This site on a DUF1878 domain-containing protein from Bacillus poses a problem of mixed charge. Aspartates and glutamates lie among arginines and aromatic rings, so a binder side chain that complements one neighbor may repel the next.

Target sequence: MENMELEDRLALIEFRQQLLFENTEFSRFLFETKVTKEQLDRIFDLMDALSEEIREEKLITHSSYEQQIYEIVPAKRGNYHFAESISRILHEGRRWPEVFEHVYGSMEKFKSYLNKK

Starting minibinder, 71 residues: SEEEEEAEELFEEIKEAIENLDIEEEVRQEYLDKLENGKYSVKELKEILKIINRMDPNTPEFREALLKALQ

Predicted complex (target, then binder):
């Protein structure tokens, strides 16, 4: 059932070679987690959509964000570290920085605040 | 207005994003000058930001796309 797979597999190999050549924290993350080019394109589309929602002052919860990531990368369903890492690493690279800040920013501050005792 | 407010937010986001690109200062200033001297709709500003967020700034493809959007 996979007779058209050669071209798809070659495209995947080329994409993974590009990730190795780029050698950034984000490109290594994508390589290690085996995100495909199509999944990455959908992740970027999601980031644009979330950025617009944040500008419109809509609330985006971490669970809602994580669920949308799982829809894009079903192999990572339930892996909240995977979803968190995407937005965090993009934030560190100053790409869509508002997404991680909106979705996760208060959680880290809240944890730090509670630990001051 | 609401549209005017959105454009101002996007303009400042783009300016900050360009200021933070890992590029040569001469190239950065070229982009900033075009941004500051142009007039852009909300739609155009969104396209500019999309280029900056999605593409590697140190490629000819990025430069071509960004300069076209900054016309």
């Amino acid at each position: 059932m996979e007779n058209m797979e050669l071209e798809d597999r070659l495209a995947l190999i080329e994409f993974r070679q590009q990730l190795l050549f780029e050698n950034t924290e984000f490109s290594r993350f994508l390589f290690e987690t085996k995100v495909t080019k199509e999944q990455l394109d959908r992740i970027f589309d999601l980031m644009d959509a979330l950025s617009e929602e944040i500008r419109e002052e809509k609330l985006i919860t971490h669970s809602s964000y994580e669920q949308q990531i799982y829809e894009i990368v079903p192999a990572k369903r339930g892996n909240y570290h995977f979803a968190e890492s995407i937005s965090r690493i993009l934030h560190e690279g100053r790409r869509w920085p508002e997404v991680f800040e909106h979705v996760y920013g208060s959680m880290e501050k809240f944890k730090s605040y509670l630990n001051k005792k | 207005s609401e549209e005017e407010e959105e454009a101002e937010e996007l303009f400042e986001e783009i300016k900050e994003a360009i200021e933070n690109l890992d590029i040569e200062e001469e190239v950065r200033q070229e982009y900033l000058d075009k941004l500051e001297n142009g007039k852009y709709s909300v739609k155009e500003l969104k396209e500019i930001l999309k280029i900056i967020n999605r593409m590697d700034p140190n490629t000819p493809e990025f430069r071509e796309a960004l300069l076209k959007a900054l016309q």

All structures and shifts in binding described here were computed, and none was measured. Each design altered the incumbent, the best binder so far, and its changes were carried forward only where stated.

## Design 1: Asn53

Serine went in place of Asn53, on the binder's third helix. The asparagine lay against target Trp96 and hydrogen-bonded to that residue's backbone, while its own backbone bonded to target Arg95. The change was predicted to diminish binding sharply. No reliable complex emerged, perhaps because serine was too short to make the same contacts.

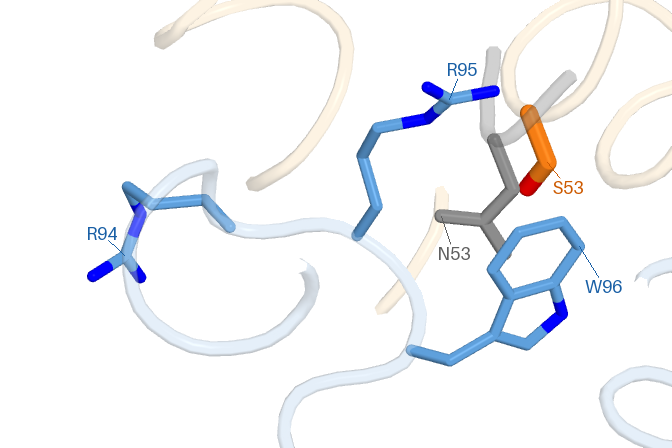
Serine (orange) in place of binder Asn53 (gray), with target Arg94, Arg95 and Trp96 in blue. In every panel, a dashed line is a polar contact in that particular model; the text counts only contacts that most of the models share.

## Design 2: Asn53

Phenylalanine in place of Asn53 exchanged the amide beside target Trp96 for a ring. The calculation strongly disfavored it and could not place the binder with confidence. Added bulk and the loss of side-chain hydrogen bonding were both plausible causes.

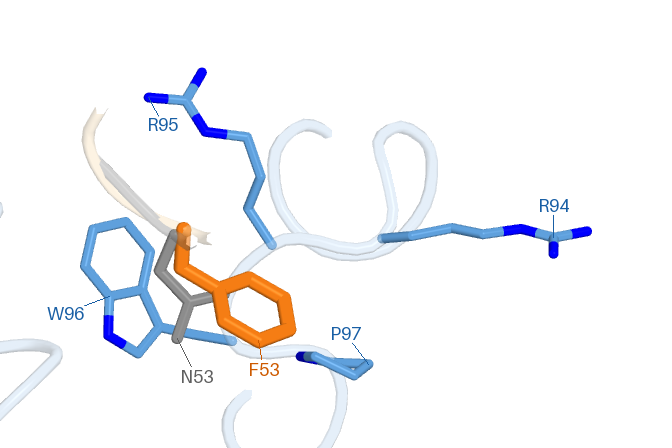
Phenylalanine in place of Asn53, overlaid on the earlier pose beside target Arg95, Trp96 and Pro97.

## Design 3: Glu13, Asn20, Arg54

This design put aspartate in place of Glu13, alanine in place of Asn20 and lysine in place of Arg54. Glu13 had formed a salt bridge with target Arg55, and Asn20 a hydrogen bond with target Arg94. Arg54 had paired with target Asp45 and Asp48, rested against Phe44 and Trp96, and bonded to the Phe44 backbone.

Predicted binding was far weaker, with no dependable pose. Lysine lacks arginine's flat, multi-donor guanidinium group, which may have mattered, but no change was isolated.

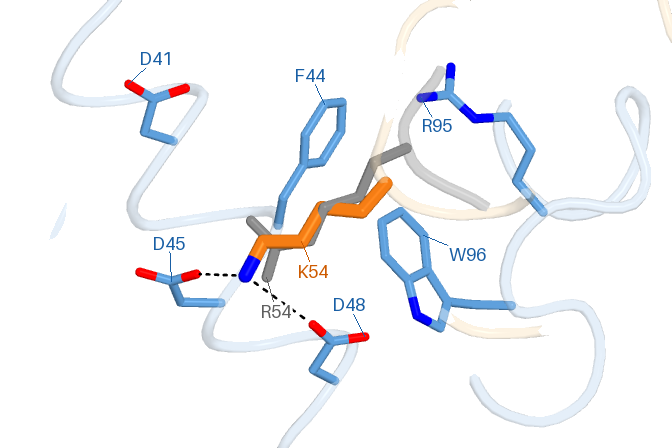
Lysine in place of Arg54, with target Phe44, Asp45, Asp48 and Trp96.

## Design 4: Leu10, Asn53

Valine in place of Leu10, which leaned on target Arg55, accompanied serine in place of Asn53, the partner of target Arg95 and Trp96. The pair was predicted to be severely damaging, and the binding mode was uncertain. Serine alone had done likewise, so valine's effect stayed unknown.

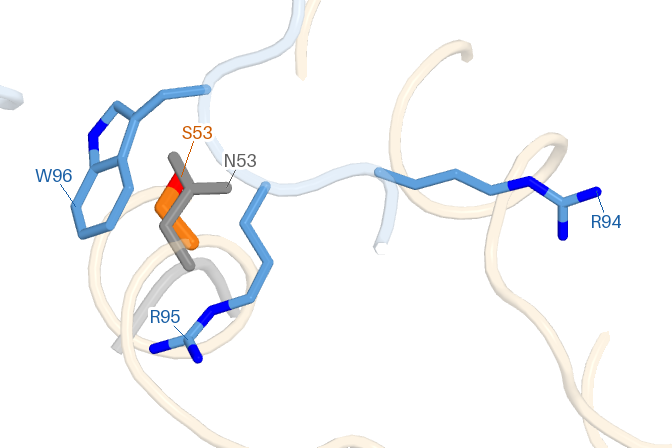
Serine in place of Asn53, near target Arg94, Arg95 and Trp96.

## Design 5: Lys46, Leu49

Valine went in place of Lys46, which paired with target Glu52, and alanine in place of Leu49, which grazed target Arg55. This design was predicted to bind more weakly. Val46 settled against target Arg55 and Ala49 made no lasting contact, while binder Leu10 and Glu13 both lost their hold on that arginine. The new packing probably could not repay these losses and the missing Glu52 pairing.

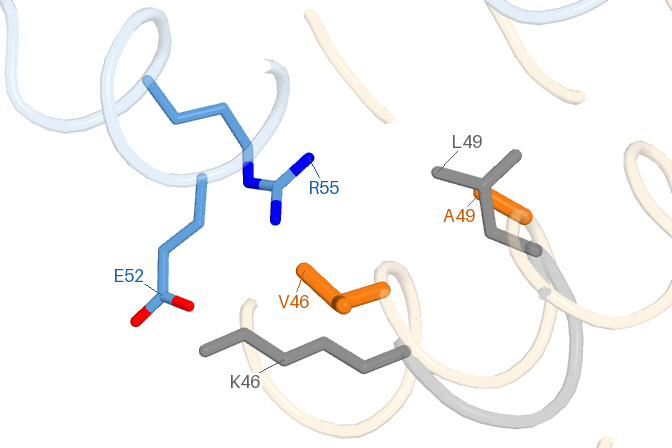
Valine in place of Lys46 and alanine in place of Leu49, with target Glu52 and Arg55.

## Design 6: Asn20

Glutamate was tried in place of Asn20, a first-helix residue that lay against target Arg94 and hydrogen-bonded to it. The change was predicted to be tolerated, leaving binding about level, and was not kept. Glu20 retained the packing and formed a salt bridge, whose benefit may have been offset by the cost of stripping water from the charges.

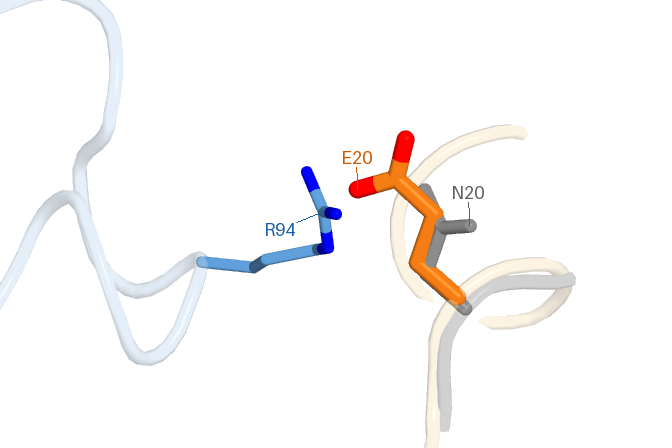
Glutamate in place of Asn20, beside target Arg94.

## Design 7: Lys39, Asp56, Thr59

Aspartate in place of Lys39, isoleucine in place of Asp56 and serine in place of Thr59 altered loop positions that had no persistent target contact. Together they were predicted to diminish binding. Ile56 brushed target Thr24 and the others stayed clear, so the contacts did not explain the result.

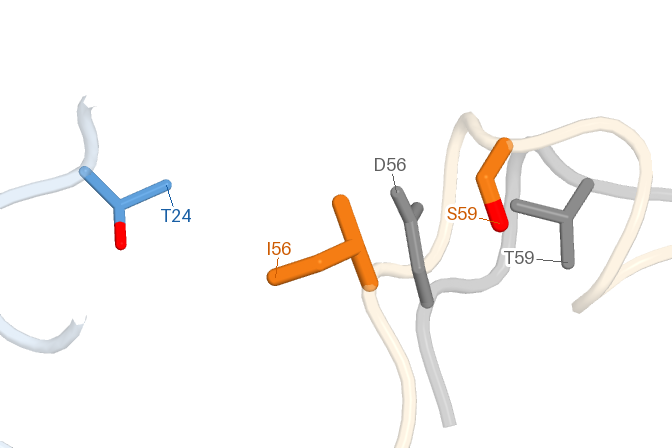
Isoleucine in place of Asp56 and serine in place of Thr59, with target Thr24.

## Design 8: Glu13

Glutamine went in place of Glu13, which reached from the first helix to pair with target Arg55 but also sat near target Glu98. The change was predicted to boost binding, and this design became the incumbent. Gln13 hydrogen-bonded to both target residues. An amide can donate and accept, so it probably suited these oppositely charged neighbors while relieving the repulsion from Glu98.

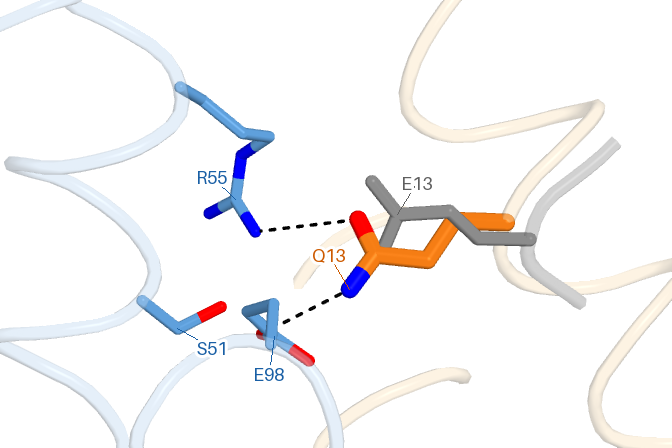
Glutamine in place of Glu13, with target Ser51, Arg55 and Glu98.

## Design 9: Glu9, Phe11, Asn20

The first helix received lysine in place of Glu9, tyrosine in place of Phe11 and glutamate in place of Asn20. Glu9 had skimmed target Arg55, Phe11 had no regular partner, and Asn20 had bonded to target Arg94. The calculation favored the set, and all three changes entered the incumbent.

Lys9 formed a salt bridge with target Glu57 and a hydrogen bond to the Arg55 backbone. Tyr11 stayed off the interface, and Glu20 paired with target Arg94. Since Glu20 alone had earlier made little difference, the charge reversal at position 9 was the likeliest contributor, though it was not isolated.

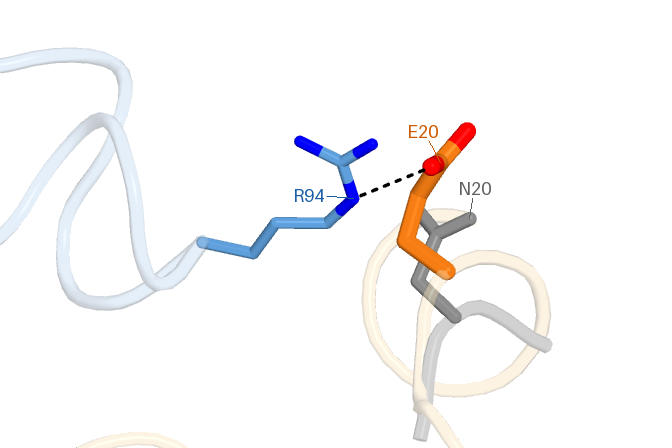
Glutamate in place of Asn20, next to target Arg94.

## Design 10: Gln13, Glu20, Lys46

Alanine went in place of Gln13, aspartate in place of Glu20 and asparagine in place of Lys46. Gln13 had linked target Arg55 and Glu98, and the others had paired with target Arg94 and Glu52, respectively. The result was predicted to bind much more weakly.

Ala13 lost contact and Asp20 kept its salt bridge, while Asn46 hydrogen-bonded to target Arg55 and binder Glu6 paired with it. These additions apparently could not replace the lost interactions of Gln13 and Lys46.

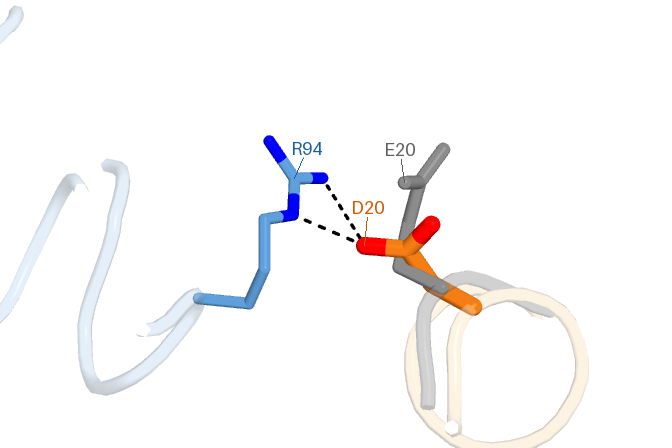
Aspartate in place of Glu20, with target Arg94.

## Design 11: Gln13, Leu49, Lys50

Histidine in place of Gln13, the link between target Arg55 and Glu98, came with valine in place of Leu49 and arginine in place of Lys50. Those two had lightly touched target Arg55 and Asp48, respectively. The combination was heavily disfavored by the calculation.

His13 merely brushed target Glu98, and Val49 fell out of contact. Arg50 paired with target Asp48, but binder Arg54 lost a backbone hydrogen bond that it made to target Arg95 in the incumbent. The missing hydrogen bonds may have outweighed the new salt bridge.

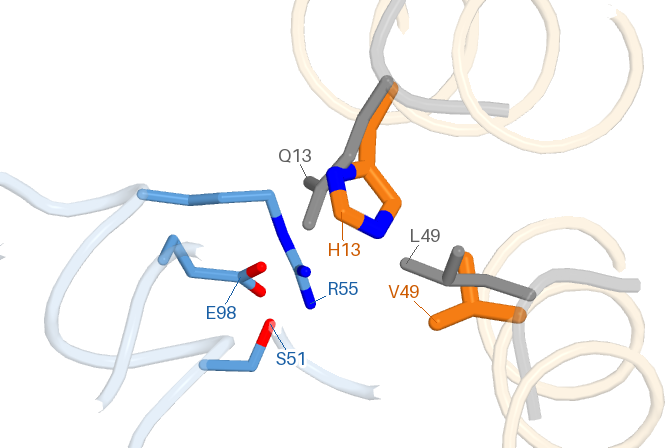
Histidine in place of Gln13 and valine in place of Leu49, with target Arg55 and Glu98.

## Design 12: Leu10

Tryptophan in place of Leu10 enlarged a side chain resting on target Arg55. It was predicted to be highly damaging. The ring lay against target Glu52 and Arg55, but binder Lys9 lost its bond to the Arg55 backbone, suggesting that the bulk disturbed the neighboring fit.

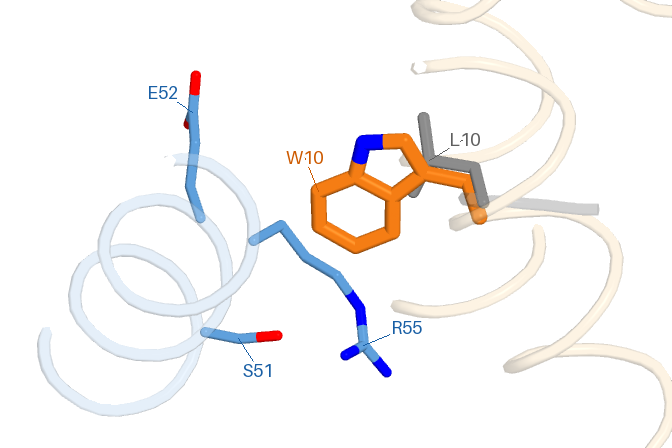
Tryptophan in place of Leu10, with target Ser51, Glu52 and Arg55.

## Design 13: Asn53

Aspartate in place of Asn53 kept the shape of the residue contacting target Arg95 and Trp96 but added a charge. Predicted binding diminished steeply. Asp53 preserved those contacts and added a hydrogen bond to Trp96, yet it sat close to target Asp48 and Glu98, making repulsion the likely cost.

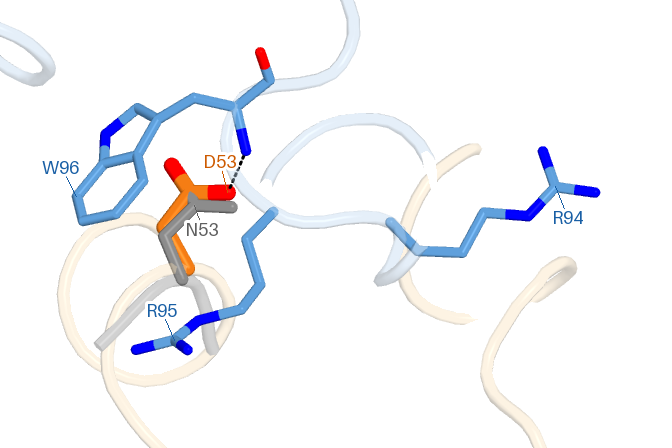
Aspartate in place of Asn53, with target Arg94, Arg95 and Trp96.

## Design 14: Gln13

Aspartate went in place of Gln13, which hydrogen-bonded to target Arg55 and Glu98. The calculation strongly disfavored the change. Asp13 made neither bond and only grazed Arg55. It was probably too short, and its carboxylate could not donate to Glu98.

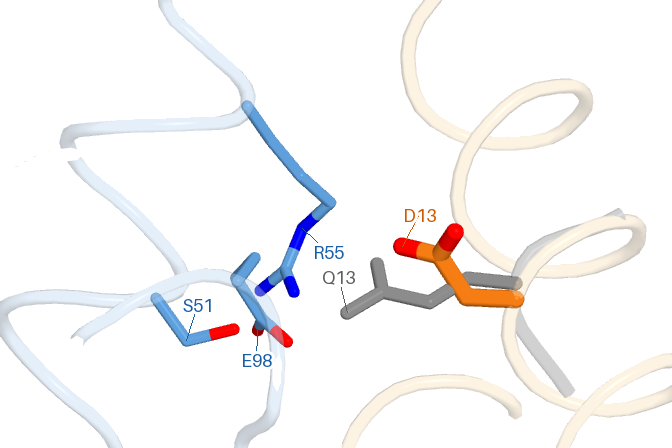
Aspartate in place of Gln13, with target Ser51, Arg55 and Glu98.

## Design 15: Arg54

Glutamate in place of Arg54 reversed the charge lying among target Phe44, Asp45, Asp48 and Trp96. This design was predicted to bind far more weakly. No credible arrangement was found, as might be expected if a carboxylate faced the two aspartates.

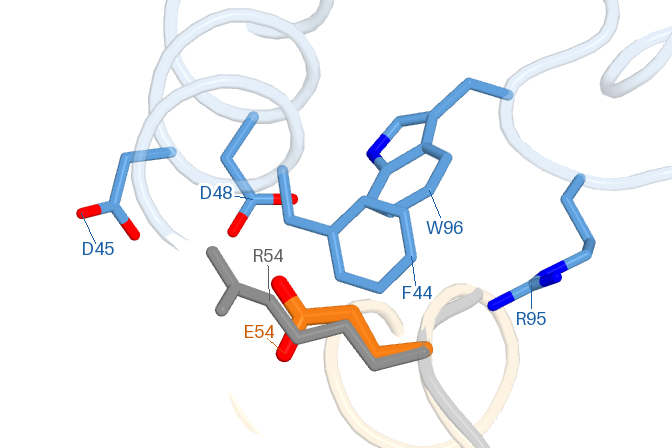
Glutamate in place of Arg54, overlaid on the earlier pose with target Phe44, Asp45, Asp48 and Trp96.

## Design 16: Lys9, Gln13, Arg54

The changes were glutamine in place of Lys9, tyrosine in place of Gln13 and glutamine in place of Arg54. On the target, Lys9 had engaged Arg55 and Glu57, Gln13 had linked Arg55 and Glu98, and Arg54 had held the patch around Asp45 and Trp96. The set was predicted to be very damaging and left the pose unresolved. Every design lacking Arg54 behaved this way, though the other changes may have contributed.

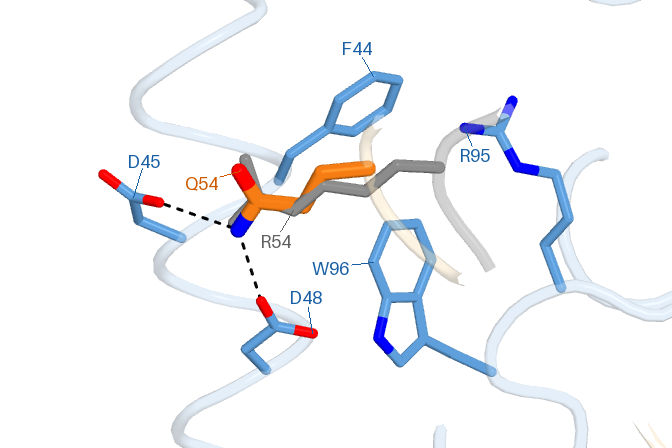
Glutamine in place of Arg54, with target Phe44, Asp45, Asp48 and Trp96.

## Design 17: Lys9, Lys46

Serine went in place of Lys9, the partner of target Glu57 and the Arg55 backbone, and glutamine in place of Lys46, the partner of target Glu52. The pair was predicted to diminish binding greatly. Only glancing contacts remained, from Ser9 to target Arg55 and from Gln46 to target Glu52 and Arg55. Losing both salt bridges was the probable cause, with each one's share unknown.

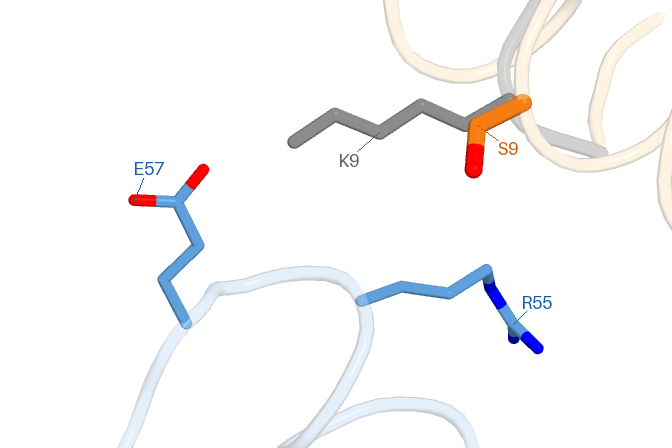
Serine in place of Lys9, with target Arg55 and Glu57.

## Design 18: Glu6, Asp56

Isoleucine went in place of Glu6, which sat near the like charge of target Glu52, and asparagine in place of Asp56, a loop residue without a regular target partner. The changes were predicted to be advantageous, and both were kept.

Ile6 packed against target Arg55, as binder Lys9 now did too, while Asn56 skimmed target Glu22. Better packing and less negative charge near an acidic surface may both have helped, but neither change was tested alone.

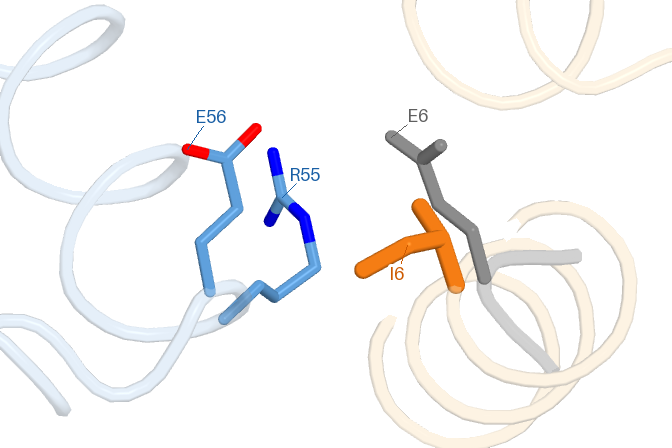
Isoleucine in place of Glu6, with target Arg55 and Glu56.

## The resulting binder

Design 18 was the best overall and was predicted to bind far more tightly than the start. It carried Ile6, Lys9, Tyr11, Gln13, Glu20 and Asn56, and its interface was modelled with confidence, although binder Glu5 remained near the like charge of target Glu57.

Final sequence: SEEEEIAEKLYEQIKEAIEELDIEEEVRQEYLDKLENGKYSVKELKEILKIINRMNPNTPEFREALLKALQ

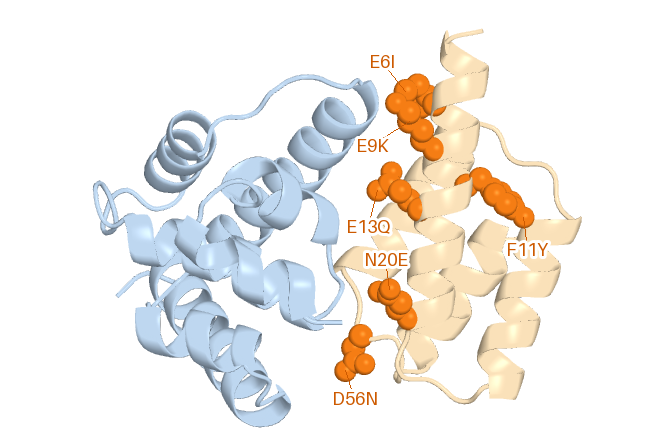
The final complex, with the target pale blue, the binder pale orange and side chains that differ from the start as orange spheres.

## What the predictions favored

On the binder's third helix, the predictions favored arginine at 54, matching both the acids and the rings of target Phe44, Asp45, Asp48 and Trp96. Beside it, position 53 called for asparagine's neutral amide against target Trp96. Lysine at 46 appeared useful opposite target Glu52, though it was only changed in combination.

On the first helix, they favored surrounding target Arg55 with aliphatic side chains at 6 and 10, a lysine at 9 that also reached target Glu57, and a glutamine at 13 that also reached target Glu98. The evidence for positions 6 and 9 came from combined changes. Position 20 accepted asparagine or glutamate against target Arg94.

The calculation argued against replacing Arg54, against serine, phenylalanine or aspartate at 53, against acids at 13 and against tryptophan at 10. It favored side chains that suited all their neighbors over those that gained one contact while disrupting another or approaching a like charge.